The target is a DUF1902 domain-containing protein from the Rhizobium/Agrobacterium group, and the starting binder is an antibody Fv.

Target: MTSIMSIIVHATWDEEASVWVATSNDIEGLAVEADTMEELEPKVKAALTDLIELNGTSSPLQDIPVYIMSEQLSRIPNSRRA

Starting design: VH: QVQLQESGPGLVKPSETLSLTCTVSGFPSDSGATHWVRQAPGKGLEWLGVITSSGQTKYNTPFTSRLTISVDTSKNQFSLKLSSVTAADTAVYYCARKDENGDMHWGQGTLVTVSS VL: EIVLTQSPDFQSVTPKEKVTITCRASQSINNILHWYQQKPDQSPKLLIKHASTLVSGIPSRFSGSGSGTDFTLTINSLEAEDAATYYCQQTHTAPYTFGQGTKLEIK

Computed backbone of the complex, before any changes:
């Protein structure tokens, strides 16, 4: 089992709920929602801190880098000939 | 100024529920976690469990059926209840919490004696 | 559960001498081990976090080392006020656990 040197958080837009949802493959149990990315970031940091306190951490770092990556699908209209 | 203070009855009868409160002040954030640890007279330290500010808990395995840790964020109070106590639960009970530097601060502890 | 075994259980030491206390973990805990001092009738006091980081306000005669499974607390030039019981603690994996303690007395 390798030590965690950083935490990658994936933020995906949930169309049906109209919220960003944050999860991570590096930290089990992360599930955070917010209306905007600006609101999501502090919630993610607080939730990660809580999960580390609840379960411990294998990271040797005093401060663990966190990367928050977001993904959103959008569409543009295609022109038509009349 | 970081301060933690445990309080509760010093004497509890066997089979009853031990109930303690930890009052916390001087911490900069509501996002911290509070731990409970006990120490039987003349013995070592035993971690009981932890609660986050959001109310999530993790308990040490021997206590999962008897221990409840809860929080009242409006009062900055954390509660511990241990049911069905025996003489083996006689101990000094501590609450502890990290400050903003990650350094753990402990309350003064409260002795609970389980006796008929 | 991760078991921490300290050595020795008890040590009687002359002032000004160097004291070494060890803590061995039953599995690797990286550097996620902490050292506490507890004087009689007092709560535990954190000395060292993450194996080697000295906590603010703790005298520099205290130091820690180790990683993986073997850890050492060192007191260079012991002072009378250092008479206490010392505990190691791991927070790598819940449930968090403490060593059984090492009692230091002054000759």

All structures and binding effects here are computed estimates, still to be checked by experiment. Numbering is sequential along each chain, not by an antibody scheme.

The heavy chain sits against a target helix. Heavy-chain Val50, Thr52, Gln56 and Lys58 surround target Leu54, while heavy-chain His35 and Lys98 engage target Glu53 through a hydrogen bond and a salt bridge. The light chain covers the helix's end and the following loop, out to target Gln62. Each step edits the best design so far, called the reference.

Problem. What follows from serine in place of heavy-chain Pro28, tyrosine in place of light-chain His92 and serine in place of light-chain Ala94? The proline has no lasting target contact. The histidine pairs backbones with target Thr57 and rests on Ser58; the alanine touches target Asn55 and pairs backbones with it.

Solution. The combination is computed to be favorable and becomes the reference. Both light-chain positions keep their contacts, and light-chain Ser94 adds a hydrogen bond to the target Leu54 backbone. Light-chain Thr91 also gains a backbone bond with target Thr57. These bonds may explain the gain, though no edit is tested alone.

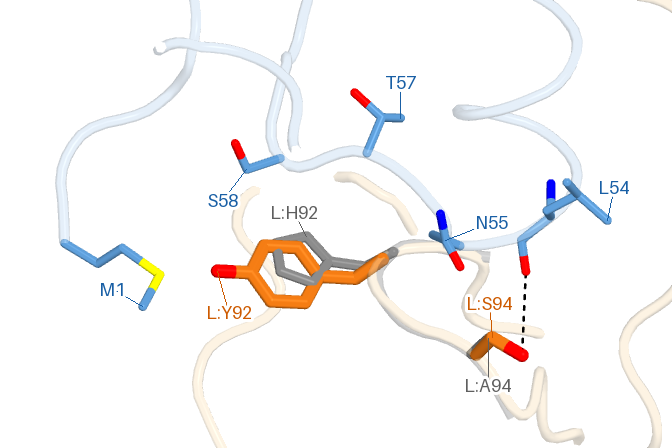
Tyrosine in place of light-chain His92 and serine in place of Ala94 (old side chains gray, new orange), with target Leu54, Asn55, Thr57 and Ser58 in blue. Only one of the repeated predictions is pictured each time, with dashes for its possible hydrogen bonds; the text counts only contacts that most of the models share.

Problem. How does the design fare with serine in place of light-chain Thr93 and phenylalanine in place of light-chain Tyr96? The threonine grazes target Asn55 and Gly56. The tyrosine lies against both and hydrogen-bonds to the backbone of target Ile52, Glu53 and Gly56.

Solution. Predicted binding is about the same, and the reference stays. Phenylalanine loses the hydrogen bonds but keeps the packing, suggesting that the ring matters more than its hydroxyl. A new bond from heavy-chain Ser54 to target Asp50 may also compensate.

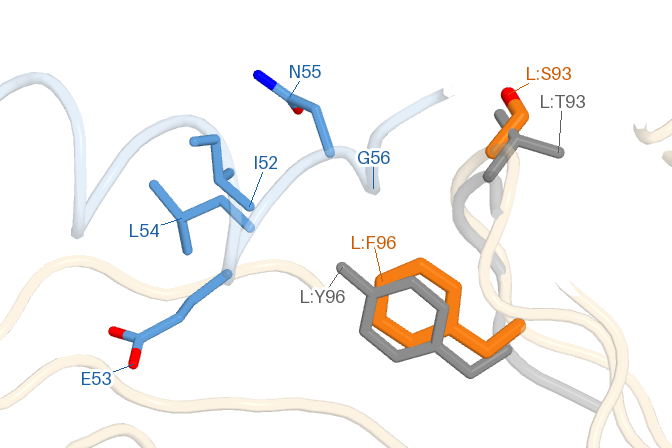
Phenylalanine in place of light-chain Tyr96 and serine in place of Thr93, beside target Ile52 through Gly56.

Problem. What about valine in place of light-chain Tyr96, whose ring covers target Asn55 and Gly56?

Solution. This is a predicted loss and is not kept. Valine makes no lasting target contact, and heavy-chain His35 loses its bond to target Glu53. The short side chain probably cannot reach the helix's end.

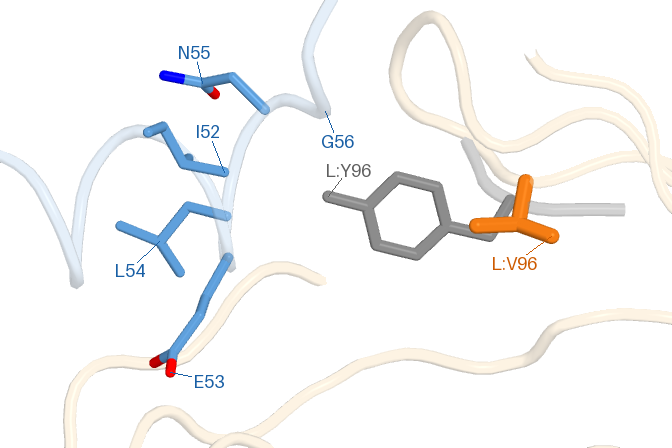
Valine in place of light-chain Tyr96, beside target Ile52 through Gly56.

Problem. And proline in place of light-chain Tyr96, with the same packing and hydrogen bonds at stake?

Solution. Predicted binding is weaker, so tyrosine stays. Proline also fails to hold a target contact. No contacts are lost elsewhere, which points to the missing tyrosine side chain as the likely cause.

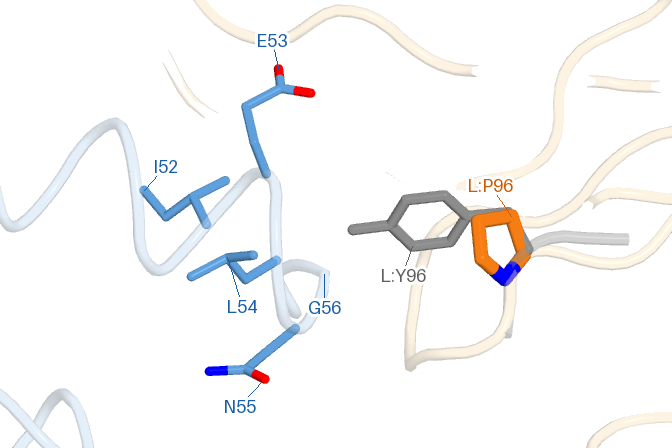
Proline in place of light-chain Tyr96, near target Ile52 through Gly56.

Problem. What comes of valine in place of heavy-chain Thr34, phenylalanine in place of light-chain Ile32 and histidine in place of light-chain Tyr92? The threonine has no regular target partner, and the isoleucine brushes target Thr57, Ser59 and Pro60. The tyrosine pairs backbones with target Thr57 and rests on Ser58.

Solution. The predicted effect is strongly negative, and the reference stands. The model cannot place this binder reliably, so contacts offer no explanation. Histidine was accommodated in the starting design, making crowding by phenylalanine one suspect.

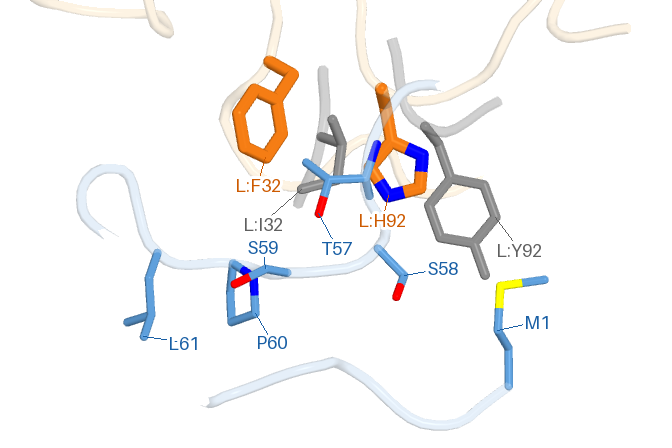
Histidine in place of light-chain Tyr92 and phenylalanine in place of Ile32, with target Met1 and Thr57 through Leu61.

Problem. What happens with tryptophan in place of heavy-chain Lys58, arginine in place of heavy-chain Lys98 and glutamine in place of light-chain Ile32? The first lysine hydrogen-bonds to target Asn55, the second forms the salt bridge with target Glu53, and the isoleucine skims the target loop.

Solution. This variant is far less likely to bind, by the model, and is dropped. No dependable arrangement of the complex emerges. Arginine preserves the charge, but either larger heavy-chain residue might fit poorly; the three effects cannot be separated.

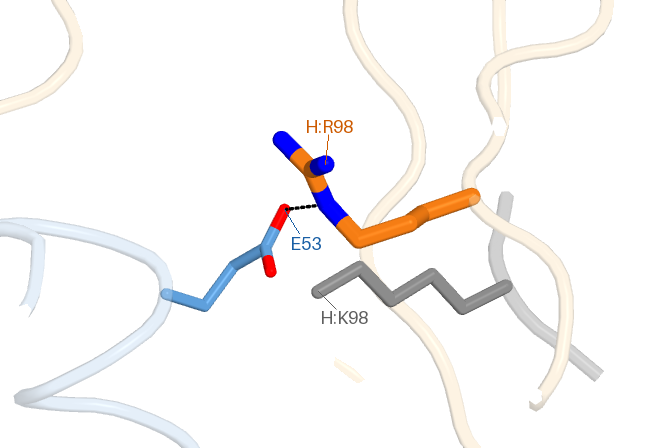
Arginine in place of heavy-chain Lys98, with target Glu53.

Problem. What is the effect of serine in place of heavy-chain Gly32 and valine in place of heavy-chain Thr52? The glycine has no persistent target contact, while the threonine sits against target Asp50 and Leu54.

Solution. The pair gives a predicted gain and is carried forward. Valine keeps both contacts, the new serine has no steady partner, and the heavy-chain Ser54 backbone gains a bond to target Asp50. Exchanging a hydroxyl for a methyl plausibly suits the nonpolar target Leu54, although either edit could contribute.

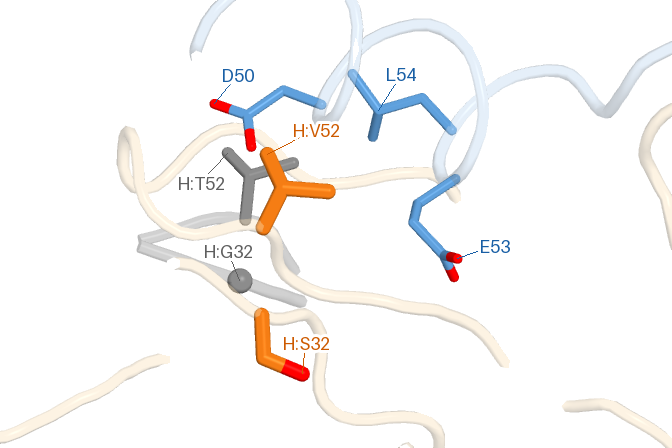
Valine in place of heavy-chain Thr52 and serine in place of Gly32, with target Asp50, Glu53 and Leu54.

Problem. What does threonine do in place of light-chain Ile32, which now rests on target Ser58?

Solution. The predicted effect is neutral, and isoleucine remains. Threonine only grazes target Thr57 and Ser59, while light-chain His50 and Thr53 gain contacts with target Gln62. These changes may offset each other.

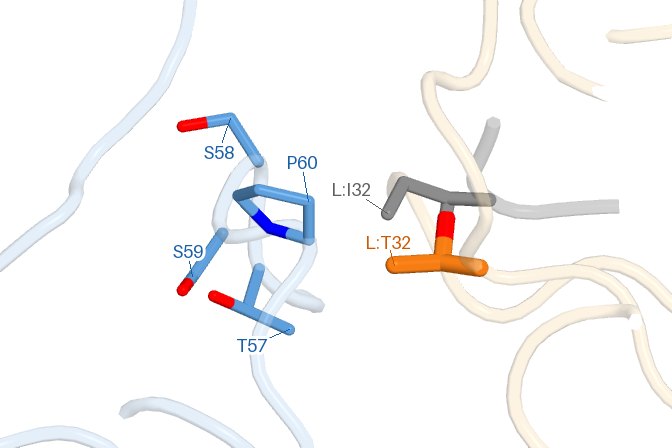
Threonine in place of light-chain Ile32, beside target Thr57 through Pro60.

Problem. How about threonine in place of heavy-chain Val52, alanine in place of light-chain Ser94 and arginine in place of light-chain Tyr96? The valine touches target Asp50 and Leu54, the serine bonds to the backbone of target Leu54 and Asn55, and the tyrosine covers the helix's end.

Solution. The set is computed to be unfavorable and is discarded. Arginine forms a salt bridge with target Glu53, but the ring's contacts disappear, along with the serine's bond to target Leu54 and heavy-chain bonds to target Asp50. The added charge pair apparently cannot repay those losses.

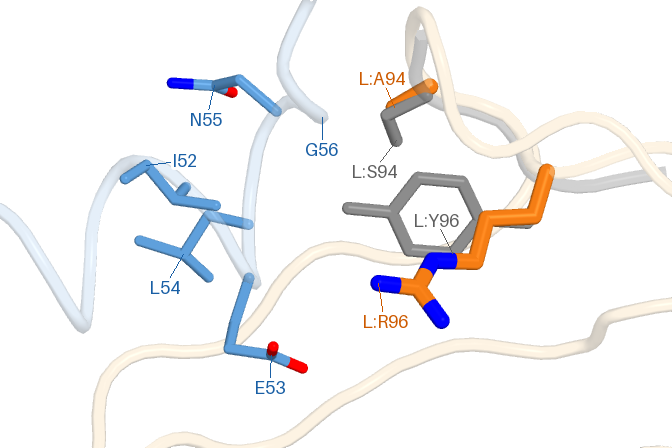
Arginine in place of light-chain Tyr96 and alanine in place of Ser94, with target Ile52 through Gly56.

Problem. What results from glycine in place of heavy-chain Ala33, which leans on target Glu53?

Solution. Predicted binding is stronger, and this becomes the reference. Glycine hardly touches target Glu53, but heavy-chain Ser32 gains a hydrogen bond to target Asp50 as heavy-chain Ser53 loses one. Light-chain His50 also engages target Gln62. Removing the methyl may let the heavy-chain loop settle more comfortably against the helix.

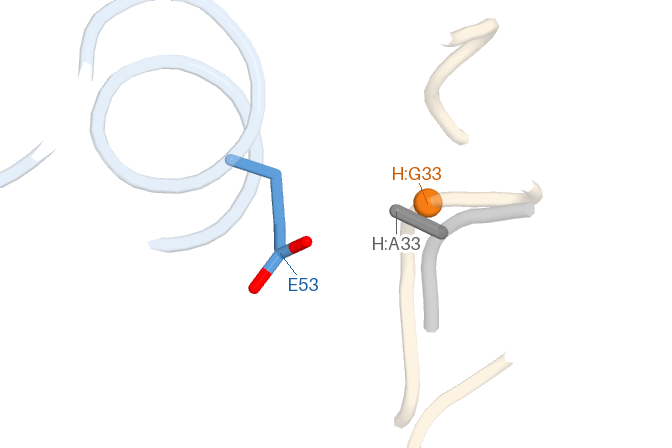
Glycine in place of heavy-chain Ala33, with target Glu53.

Problem. What does serine in place of light-chain Thr93 do alone? The threonine has only glancing contact with target Asn55 and Gly56.

Solution. Predicted binding is essentially unchanged, and the reference holds. Serine grazes the same residues, so the threonine's methyl probably contributes little.

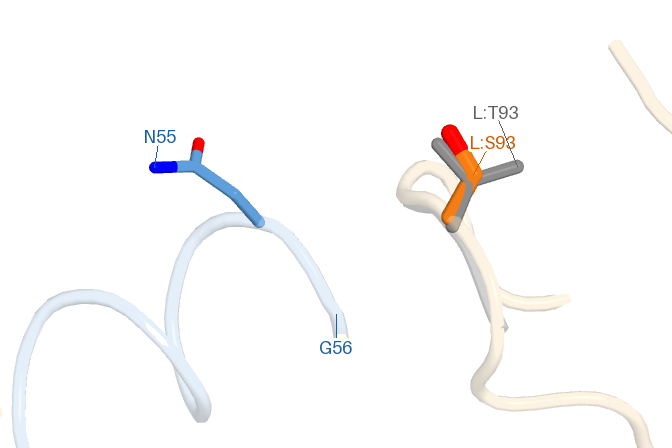
Serine in place of light-chain Thr93, near target Asn55 and Gly56.

Problem. What follows from isoleucine in place of heavy-chain Val52, alanine in place of heavy-chain Thr57 and valine in place of light-chain Tyr92? The old valine meets target Asp50 and Leu54, and the threonine brushes that leucine. The tyrosine lies against target Met1 and Ser58 and pairs backbones with target Thr57.

Solution. The predicted effect is negative, so none is kept. The edited heavy-chain positions retain their contacts, but light-chain Val92 loses target Ser58, and light-chain Ser94 loses its bonds to target Leu54 and Asn55. A shift in the light-chain loop could be responsible, though which edit drives it is unclear.

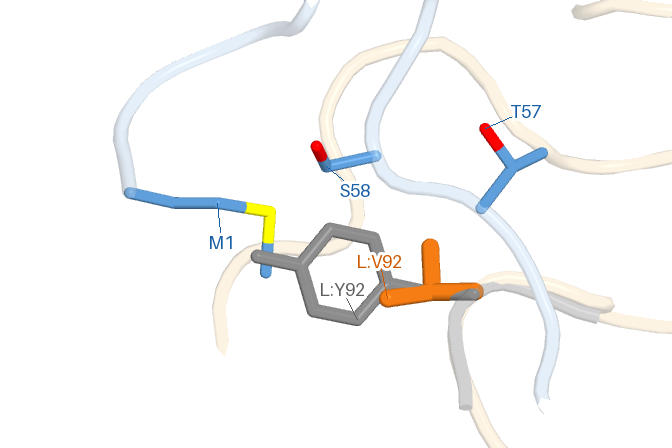
Valine in place of light-chain Tyr92, with target Met1, Thr57 and Ser58.

Problem. How does the design respond to tyrosine in place of heavy-chain Asp30 and glutamate in place of light-chain Ser94? The aspartate skims target Thr49; the serine bonds to the backbone of target Leu54 and Asn55.

Solution. There is a large predicted loss, and the reference stays. The new tyrosine still only skims target Thr49. Glutamate loses the serine's bonds, and light-chain Tyr96 loses contacts with target Ile52 and Asn55. A long, negative side chain probably suits the helix's terminal carbonyls poorly, though this edit is not isolated.

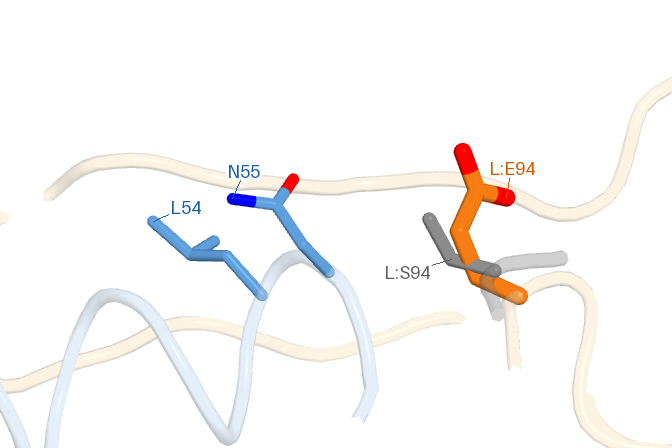
Glutamate in place of light-chain Ser94, beside target Leu54 and Asn55.

Problem. What about histidine in place of heavy-chain Val52 and isoleucine in place of light-chain Tyr96? The valine contacts target Asp50 and Leu54, while the tyrosine covers target Asn55 and Gly56 and bonds to nearby backbone.

Solution. Predicted binding is much weaker, and both edits are dropped. The complex is too uncertain for contacts to be read. Losing the aromatic ring is a plausible cause given earlier steps, and the larger, more polar histidine may add to it.

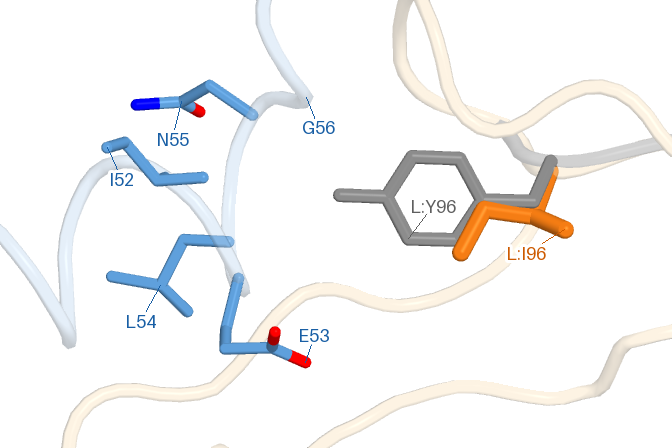
Isoleucine in place of light-chain Tyr96, overlaid on the reference's pose, with target Ile52 through Gly56.

Problem. What comes of glycine in place of heavy-chain Ser32, leucine in place of heavy-chain Lys98 and arginine in place of light-chain Tyr96? The serine bonds to target Asp50, the lysine pairs with target Glu53, and the tyrosine holds the helix's end.

Solution. By the model, this variant is less likely to bind, so the reference remains. All three new residues merely brush target Glu53. The heavy-chain Gly33 backbone gains a bond to that glutamate, apparently too little to replace the salt bridge, ring packing and lost hydrogen bonds.

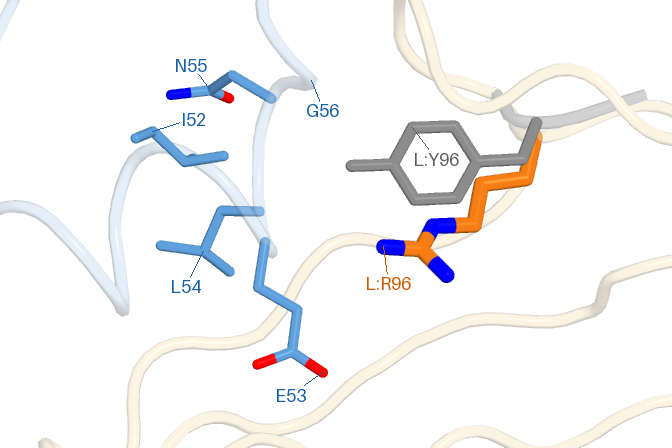
Arginine in place of light-chain Tyr96, near target Ile52 through Gly56.

Problem. What happens with threonine in place of light-chain Ile32, leucine in place of light-chain Lys49 and glycine in place of light-chain Ser94? The isoleucine grazes the target loop, and the framework lysine grazes target Gln62. The serine bonds to target Leu54 and Asn55 and rests on the latter.

Solution. The edits are computed to be unfavorable and are left behind. Threonine and leucine remain marginal contacts, while glycine keeps only the backbone bond to target Asn55. Light-chain His50 loses its bond to target Gln62. Since the threonine edit was neutral earlier, the other two are likelier causes.

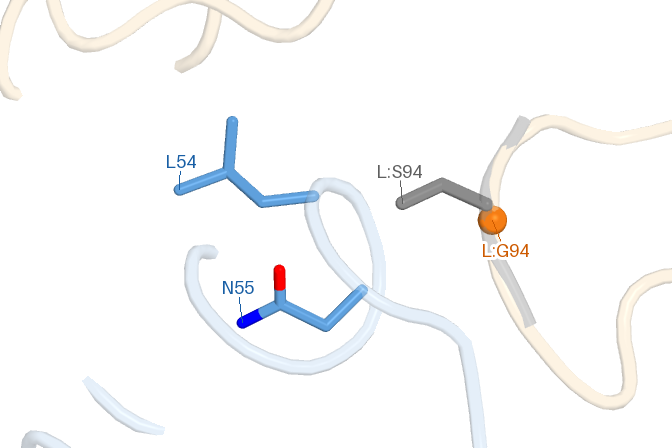
Glycine in place of light-chain Ser94, with target Leu54 and Asn55.

Problem. What is the effect of tyrosine in place of both light-chain Lys49 and Ser94, with histidine in place of light-chain Tyr96? The lysine lightly touches target Gln62, while the serine and the old tyrosine bond to backbone around the helix's end.

Solution. The predicted loss is large, and the reference is retained. The model finds no trustworthy placement, leaving the cause uncertain. Enlarging the small serine while shrinking the nearby ring may spoil the fit around target Asn55.

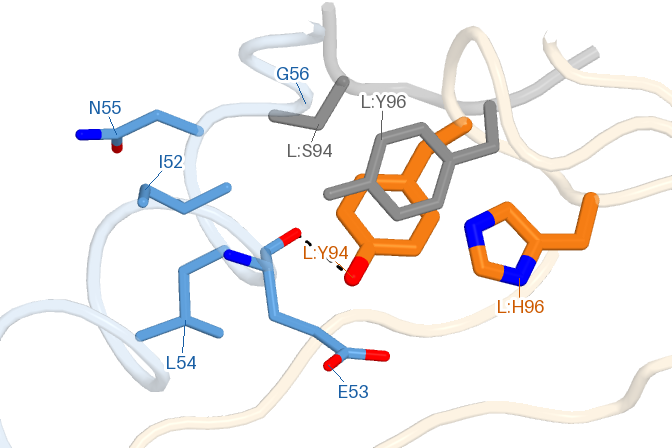
Tyrosine in place of light-chain Ser94 and histidine in place of Tyr96, with target Ile52 through Gly56.

The best design overall is the reference set by glycine in place of heavy-chain Ala33. It also carries heavy-chain Ser28, Ser32 and Val52, and light-chain Tyr92 and Ser94. Its predicted binding is much stronger than the starting design's, with moderate confidence in the modelled interface.

Final design: VH: QVQLQESGPGLVKPSETLSLTCTVSGFSSDSSGTHWVRQAPGKGLEWLGVIVSSGQTKYNTPFTSRLTISVDTSKNQFSLKLSSVTAADTAVYYCARKDENGDMHWGQGTLVTVSS VL: EIVLTQSPDFQSVTPKEKVTITCRASQSINNILHWYQQKPDQSPKLLIKHASTLVSGIPSRFSGSGSGTDFTLTINSLEAEDAATYYCQQTYTSPYTFGQGTKLEIK

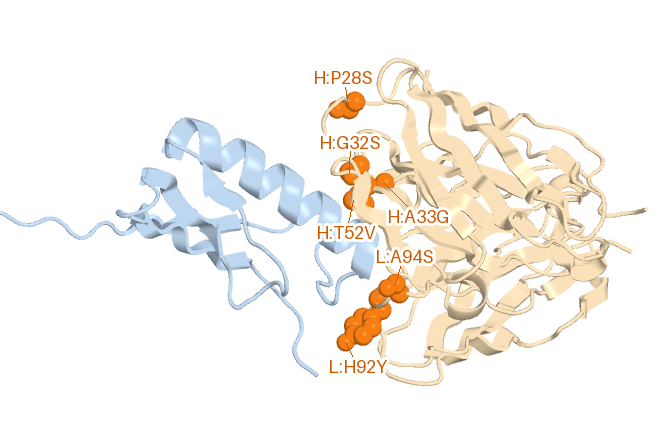
The whole final complex, with the target pale blue, the binder pale orange and side chains that differ from the start as orange spheres.

The predictions favor a binder that grips the end of the target helix and the loop beyond it. On the light chain, they favor a tyrosine or phenylalanine ring at 96 over target Asn55 and Gly56, and a small hydrogen-bond donor, serine, at 94. Light-chain Thr91 and Tyr92 pair backbones with target Thr57, the tyrosine also covering target Met1 and Ser58.

On the heavy chain, the favored arrangement has compact, nonpolar Val52 against target Leu54, His35 and Lys98 meeting target Glu53, and serines bonding to target Asp50. Glycine at heavy-chain 33 is the only edit with a predicted gain in isolation.

The predictions argue against short side chains at light-chain 96. With less certainty, because those edits came in groups, they also disfavor arginine or histidine there, glycine or large residues at light-chain 94, and replacing heavy-chain Lys98.